User: The target is a transcriptional regulator from Chromatiaceae: MNRTAVIRVERGRDAALSDLRARFLMAWKTGNYQGEVFVFESPKALFQVLTPERWELIECLHGVGALDAAALAAALRREGQYVDADCQALLEAGLIERDGVGRWCVPFAEIRADFALRGAA

The starting binder is a nanobody: QVQLVESGGGSAQPGGSLRLSCAVSGSDSKILGGGWFRQAPGKQRELVARIIVGTGETNYADSVKGRFTISRDNGWNTVYLQSNSLKPEDSAVYYCNVGSEGGKPGRISGYWGQGTQVTVSS

In silico complex, binder last:
Amino acid sequence: MNRTAVIRVERGRDAALSDLRARFLMAWKTGNYQGEVFVFESPKALFQVLTPERWELIECLHGVGALDAAALAAALRREGQYVDADCQALLEAGLIERDGVGRWCVPFAEIRADFALRGAA
Amino acid sequence: QVQLVESGGGSAQPGGSLRLSCAVSGSDSKILGGGWFRQAPGKQRELVARIIVGTGETNYADSVKGRFTISRDNGWNTVYLQSNSLKPEDSAVYYCNVGSEGGKPGRISGYWGQGTQVTVSS
């Protein structure tokens, strides 16, 4: 099963999640529901979770496949304790998971992020 | 993260019955509902039945109305599909699907099982 992730940035995060829940349930009623949608309240909030180092970690796992902690740290040429901290943060955000044997993996075939800076209307 | 395991598939004669089960584990989020989809070779995955948390609202594909019944236990640990009056065209891989909401960042997700084969002899 190919899972997909969409990252969105929405002002008024709680209201945006309520609206997305309603749309997801409606699409799901018709059998047309989509993958997973991650909602951040601002670009600042997004980049606090997805730092450059954490994005490189995701790219590594996505490109190479599932890796245990030692192999991941070696592949990134980073100290293990910092890689472990980044993995835990990404796990809590839901962007990486552990596979059936405990290796880190990216469970999404595609991660799309699409957000805009809008001027005052 | 949510994990789903389907069971109860197998072979049946036309007019027979099978009861499919979907064990739901690892829930760290609010469950929005459960459903069953199926996919025959060369065809797109299609909705068979679903049930929504809270209201208990159900929906069925026209092709299975009156023959199939979706249900769940009180804790949403298992979602069931009672499949009666089976026809050869019901042959497919059946997938359990569960929708959930939660997390930080806020996340709305659909989780899929690995599938269970249903084969109705012609």

Where do they meet?

Model: The binder's CDR1 and CDR2 lie against a helical stretch of the target carrying R21, F24, L25, W28 and K29. CDR3 runs along a target strand, making backbone hydrogen bonds to V37 and V39. Numbering is sequential along each chain, with no antibody scheme. All structures and outcomes here are computed, not measured.

User: I'm considering the candidate with Y to F at position 111. Does it bind better or worse than the starting design, our reference?

Model: Neither; predicted binding is about the same, so the reference stays. Framework residue Y111 only grazes the target's R3 and E36, and phenylalanine makes no steady contact, suggesting that the hydroxyl matters little. A salt bridge from binder E57 to target K29 also disappears, without evident cost.

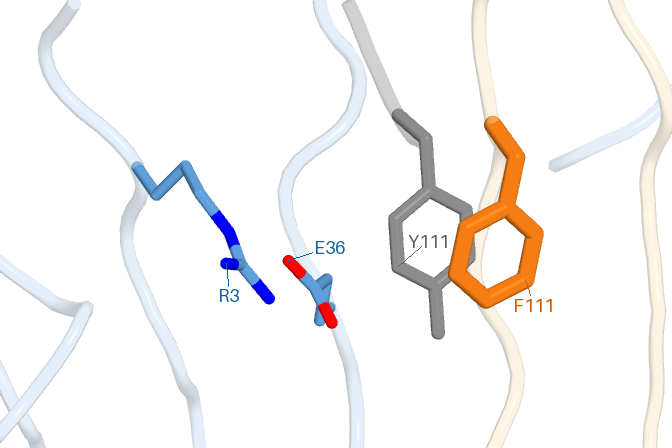
Y to F at position 111 near target R3 and E36, with the old side chain gray, the new one orange and target residues blue. Each close-up shows one of several predicted models, with close polar atoms joined by dashes; the discussion ignores those that don't recur across predictions.

User: True or false: R to D at position 50 makes binding less tight.

Model: True, it is predicted to bind less tightly. R50 in CDR2 rests against the target's W28 and K29 and hydrogen-bonds to the K29 backbone. The aspartate candidate has no reliable pose, but one possible reason is that a carboxylate cannot donate that bond.

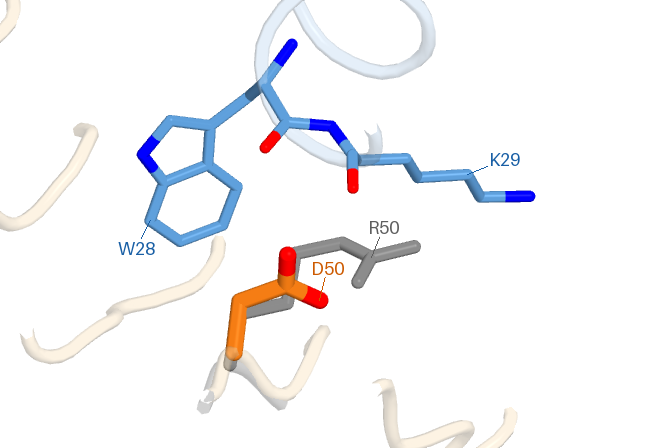
R to D at position 50, laid onto the reference pose, with target W28 and K29.

User: Does G to K at position 34 weaken or strengthen the grip?

Model: Neither; the predicted grip is essentially unchanged, and glycine stays. G34 in CDR1 just brushes the target's W28. The candidate's placement is uncertain, so the contacts cannot explain why lysine is tolerated.

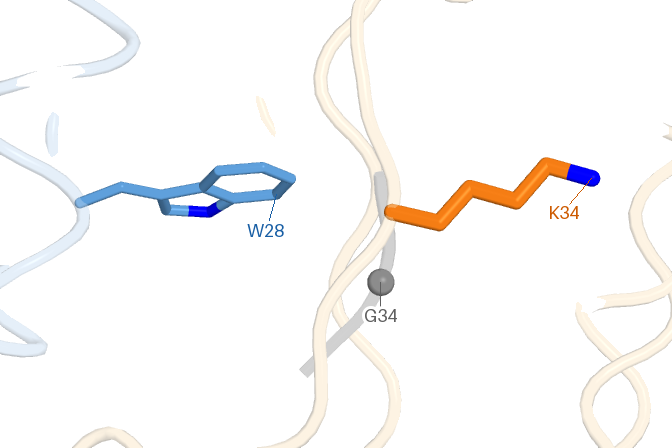
G to K at position 34, with target W28.

User: Is the candidate with G to D at position 99 a weaker or stronger partner?

Model: Weaker, by prediction. G99 in CDR3 lightly touches the target's F24 and W28. No dependable pose emerges for aspartate, though a charge beside those aromatic rings could be costly.

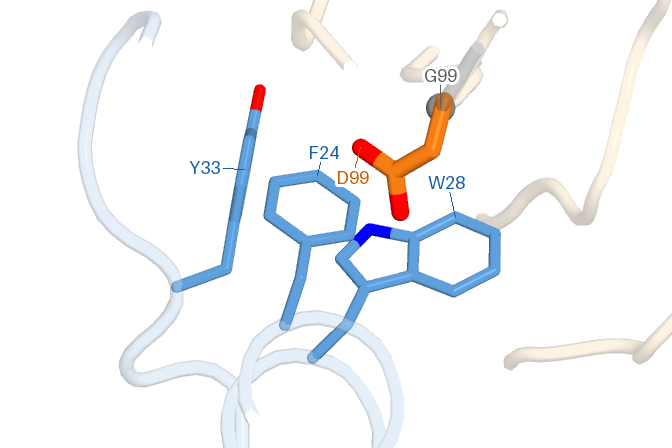
G to D at position 99, laid onto the reference pose, with target F24, W28 and Y33.

User: Would G to I at position 106 bind better or worse?

Model: Better; predicted binding improves, and this becomes the reference. Isoleucine keeps this CDR3 position's backbone hydrogen bond to target V39 and adds packing against target L17. That hydrophobic contact plausibly outweighs two losses: the binder's E57 bridge to target K29 and its I108 contact with target R21.

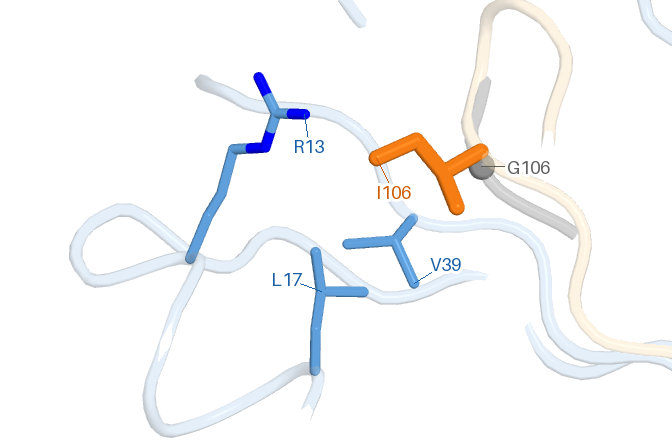
G to I at position 106, with target R13, L17 and V39.

User: True or false: G to W at position 99 binds less tightly than the new reference.

Model: True, computed binding is weaker. Tryptophan presses against target F24, which glycine only skims, and binder I106 gains target L20. However, the binder's L32 loses packing with target R21, and its S109 with target E36. With aspartate also unfavorable, position 99 may have little room for a side chain.

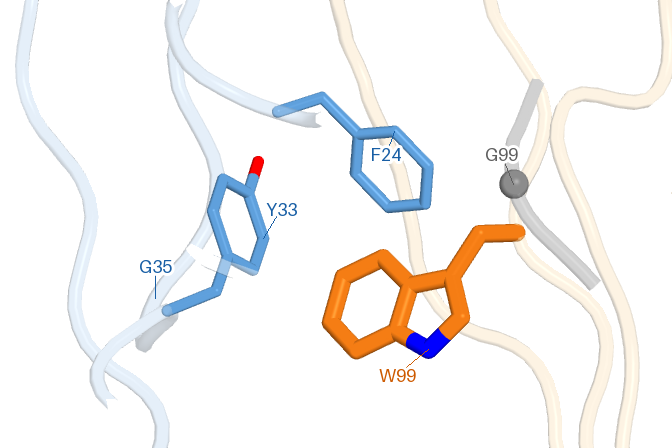
G to W at position 99, with target F24, Y33 and G35.

User: Does P to H at position 105 loosen or tighten the grip?

Model: It loosens the predicted grip greatly. P105 in CDR3 nestles among the target's F38, F40 and A93. The histidine candidate cannot be placed with confidence; a larger, polar ring probably suits that hydrophobic patch poorly.

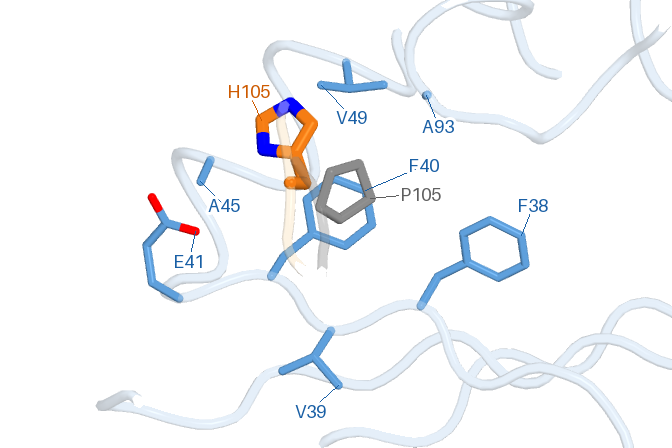
P to H at position 105, with target residues including F38, F40 and A93.

User: Does S to A at position 109 make a weaker or stronger partner?

Model: Stronger, the predictions suggest, and the mutation joins the reference. In CDR3, alanine gives up serine's hydrogen bond to target E36 but still lies against it. Elsewhere, binder L32 gains contact with target L25, and binder E57 regains its bridge to target K29. The hydroxyl seems dispensable, and removing it may let the binder settle better.

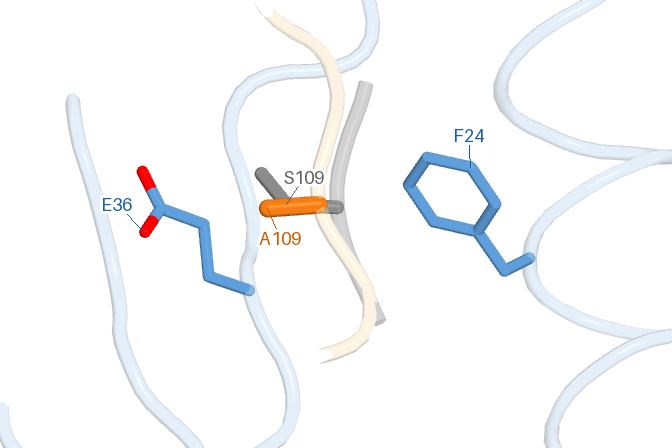
S to A at position 109, with target F24 and E36.

User: I'm weighing L to E at position 32. Better or worse?

Model: Far worse; predicted binding drops sharply. L32 in CDR1 covers the target's R21, F24 and L25. Glutamate abandons these for a salt bridge to target K29, while binder E57 loses its own. The binder apparently sacrifices hydrophobic packing just to swap one bridge for another.

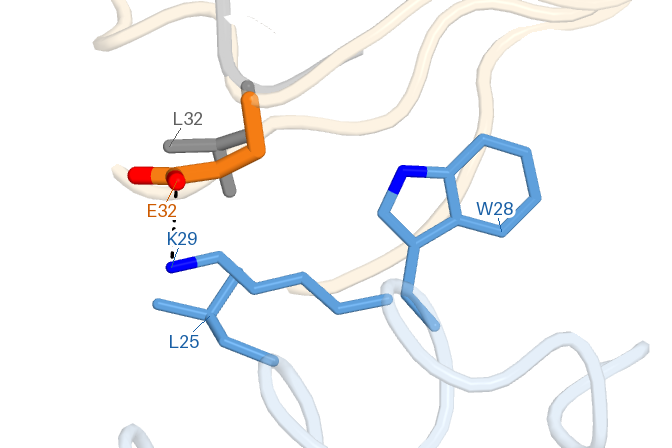
L to E at position 32, with the reference binder laid onto the new pose beside target L25, W28 and K29.

User: True or false: E to R at position 101 binds less tightly.

Model: True, as modelled. E101 in CDR3 forms a salt bridge with target R21, whereas arginine merely grazes target L17. Losing that charge pairing is the likely cause, though the binder also loses L32's contact with target L25 and R50's hydrogen bond to the target's W28 backbone.

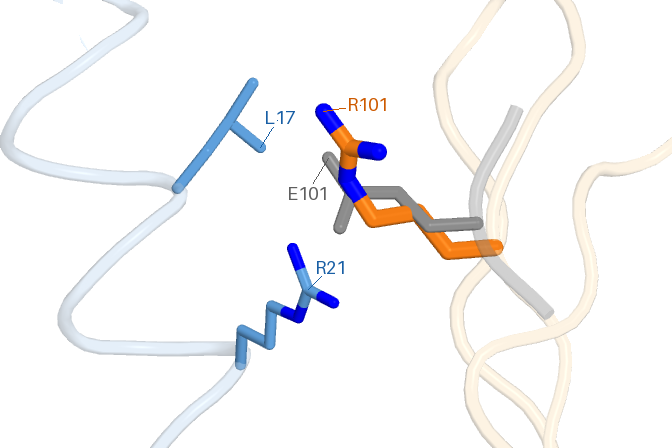
E to R at position 101, with target L17 and R21.

User: Does A to H at position 109 weaken or strengthen the hold?

Model: It weakens the predicted hold. Histidine keeps the contact with target E36 and restores a hydrogen bond to it, but binder L32 loses target L25, and binder R50 loses its bond to the target's K29 backbone. Serine and histidine both bond to E36 and both trail alanine, so small size may matter more.

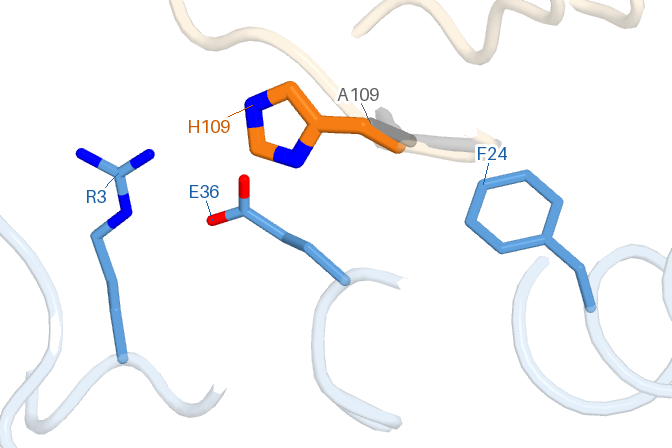
A to H at position 109, with target R3, F24 and E36.

User: Is the candidate with P to L at position 105 weaker or stronger?

Model: Much weaker, by prediction. No trustworthy pose shows leucine replacing proline against the target's F38, F40 and A93. Since both polar and hydrophobic replacements fare badly, proline's compact shape or backbone rigidity is probably what counts.

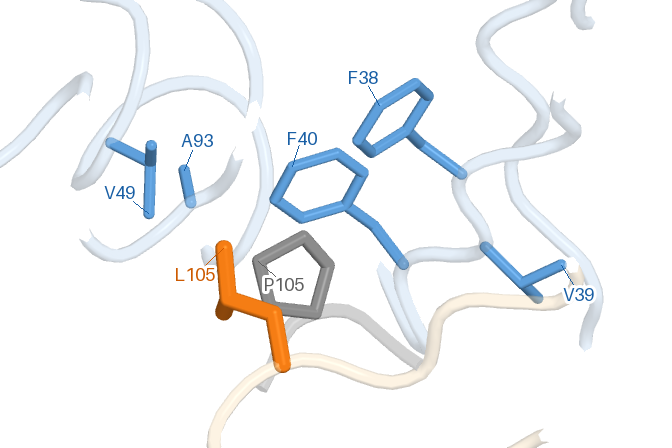
P to L at position 105, with target residues including F38, F40 and A93.

User: If I order R to N at position 50, should I expect better or worse binding?

Model: Far better; predicted binding improves greatly, making this the reference. Like arginine, asparagine contacts the target's W28 and K29 and bonds to the K29 backbone, though the W28 backbone bond goes. These contacts do not explain so large a gain. Perhaps a short, neutral donor avoids arginine's positive charge near K29 while supplying a bond that aspartate cannot.

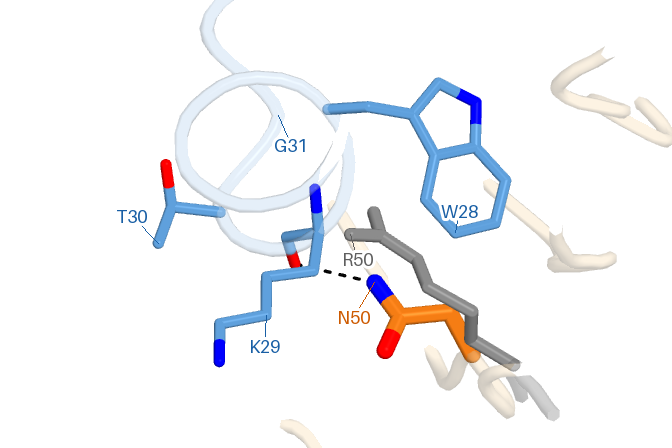
R to N at position 50, with target W28, K29, T30 and G31.

User: True or false: G to V at position 33 binds less tightly.

Model: True, it is expected to bind far less tightly. G33 in CDR1 scarcely reaches target W28. Valine meets both L25 and W28 on the target, but binder N50 loses its bond to the target's K29 backbone, and binder I52 loses target W28. The added bulk may push CDR2 off the helix.

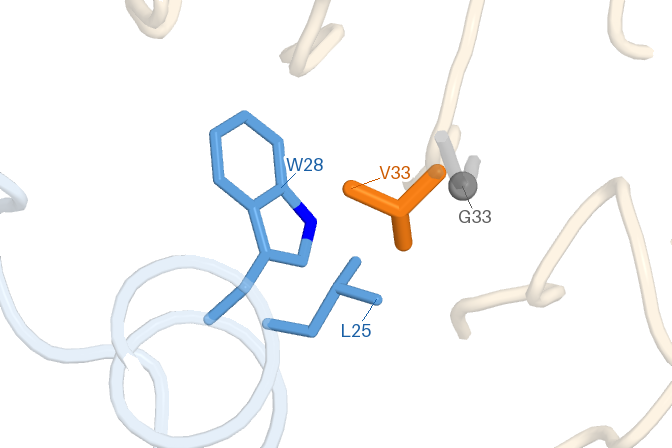
G to V at position 33, with target L25 and W28.

User: Does I to P at position 106 weaken or strengthen the grip?

Model: It weakens the computed grip severely. Proline retains the contact with target L17 and a backbone bond to target V39, and adds target R13. Binder R107 gains a bond to the target's G94 backbone, and binder I108 gains target L17 and R21. The contacts therefore leave the drop unexplained; proline, rigid and lacking an amide hydrogen, may strain the strand pairing.

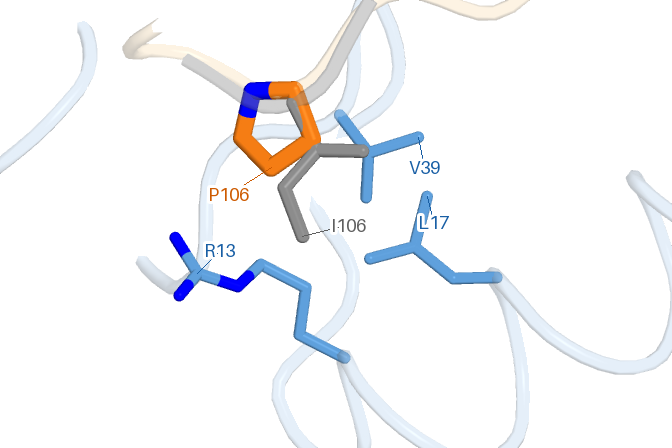
I to P at position 106, with target R13, L17 and V39.

User: Which design is best overall?

Model: The one carrying G to I at position 106, S to A at position 109 and R to N at position 50: QVQLVESGGGSAQPGGSLRLSCAVSGSDSKILGGGWFRQAPGKQRELVANIIVGTGETNYADSVKGRFTISRDNGWNTVYLQSNSLKPEDSAVYYCNVGSEGGKPIRIAGYWGQGTQVTVSS

It is predicted to bind far better than the start, with a confidently modelled interface.

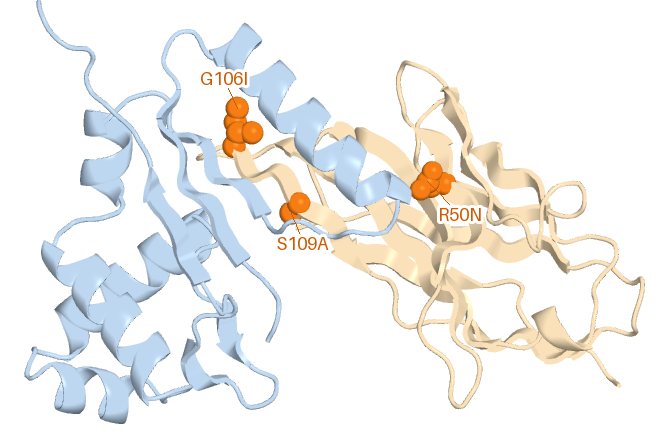
The final complex, with the target pale blue, the binder pale orange and the side chains that differ from the start as orange spheres.

User: What does this target want from a binder?

Model: Along the target's strand, the predictions favor backbone pairing through binder I106 and I108, whose hydrophobic side chains reach target L17, L20 and F24. They also favor proline at 105 against target F38, F40 and A93, and a small alanine at 109.

Along the helix, they favor hydrophobic binder L32 against target F24 and L25, acidic E101 opposite target R21, and neutral N50 bonding to the target's K29 backbone.

They disfavor replacing the binder's glycines at 33 and 99 or its proline at 105, as well as negative charge at 32 or 50, positive charge at 101, proline at 106 and histidine at 109.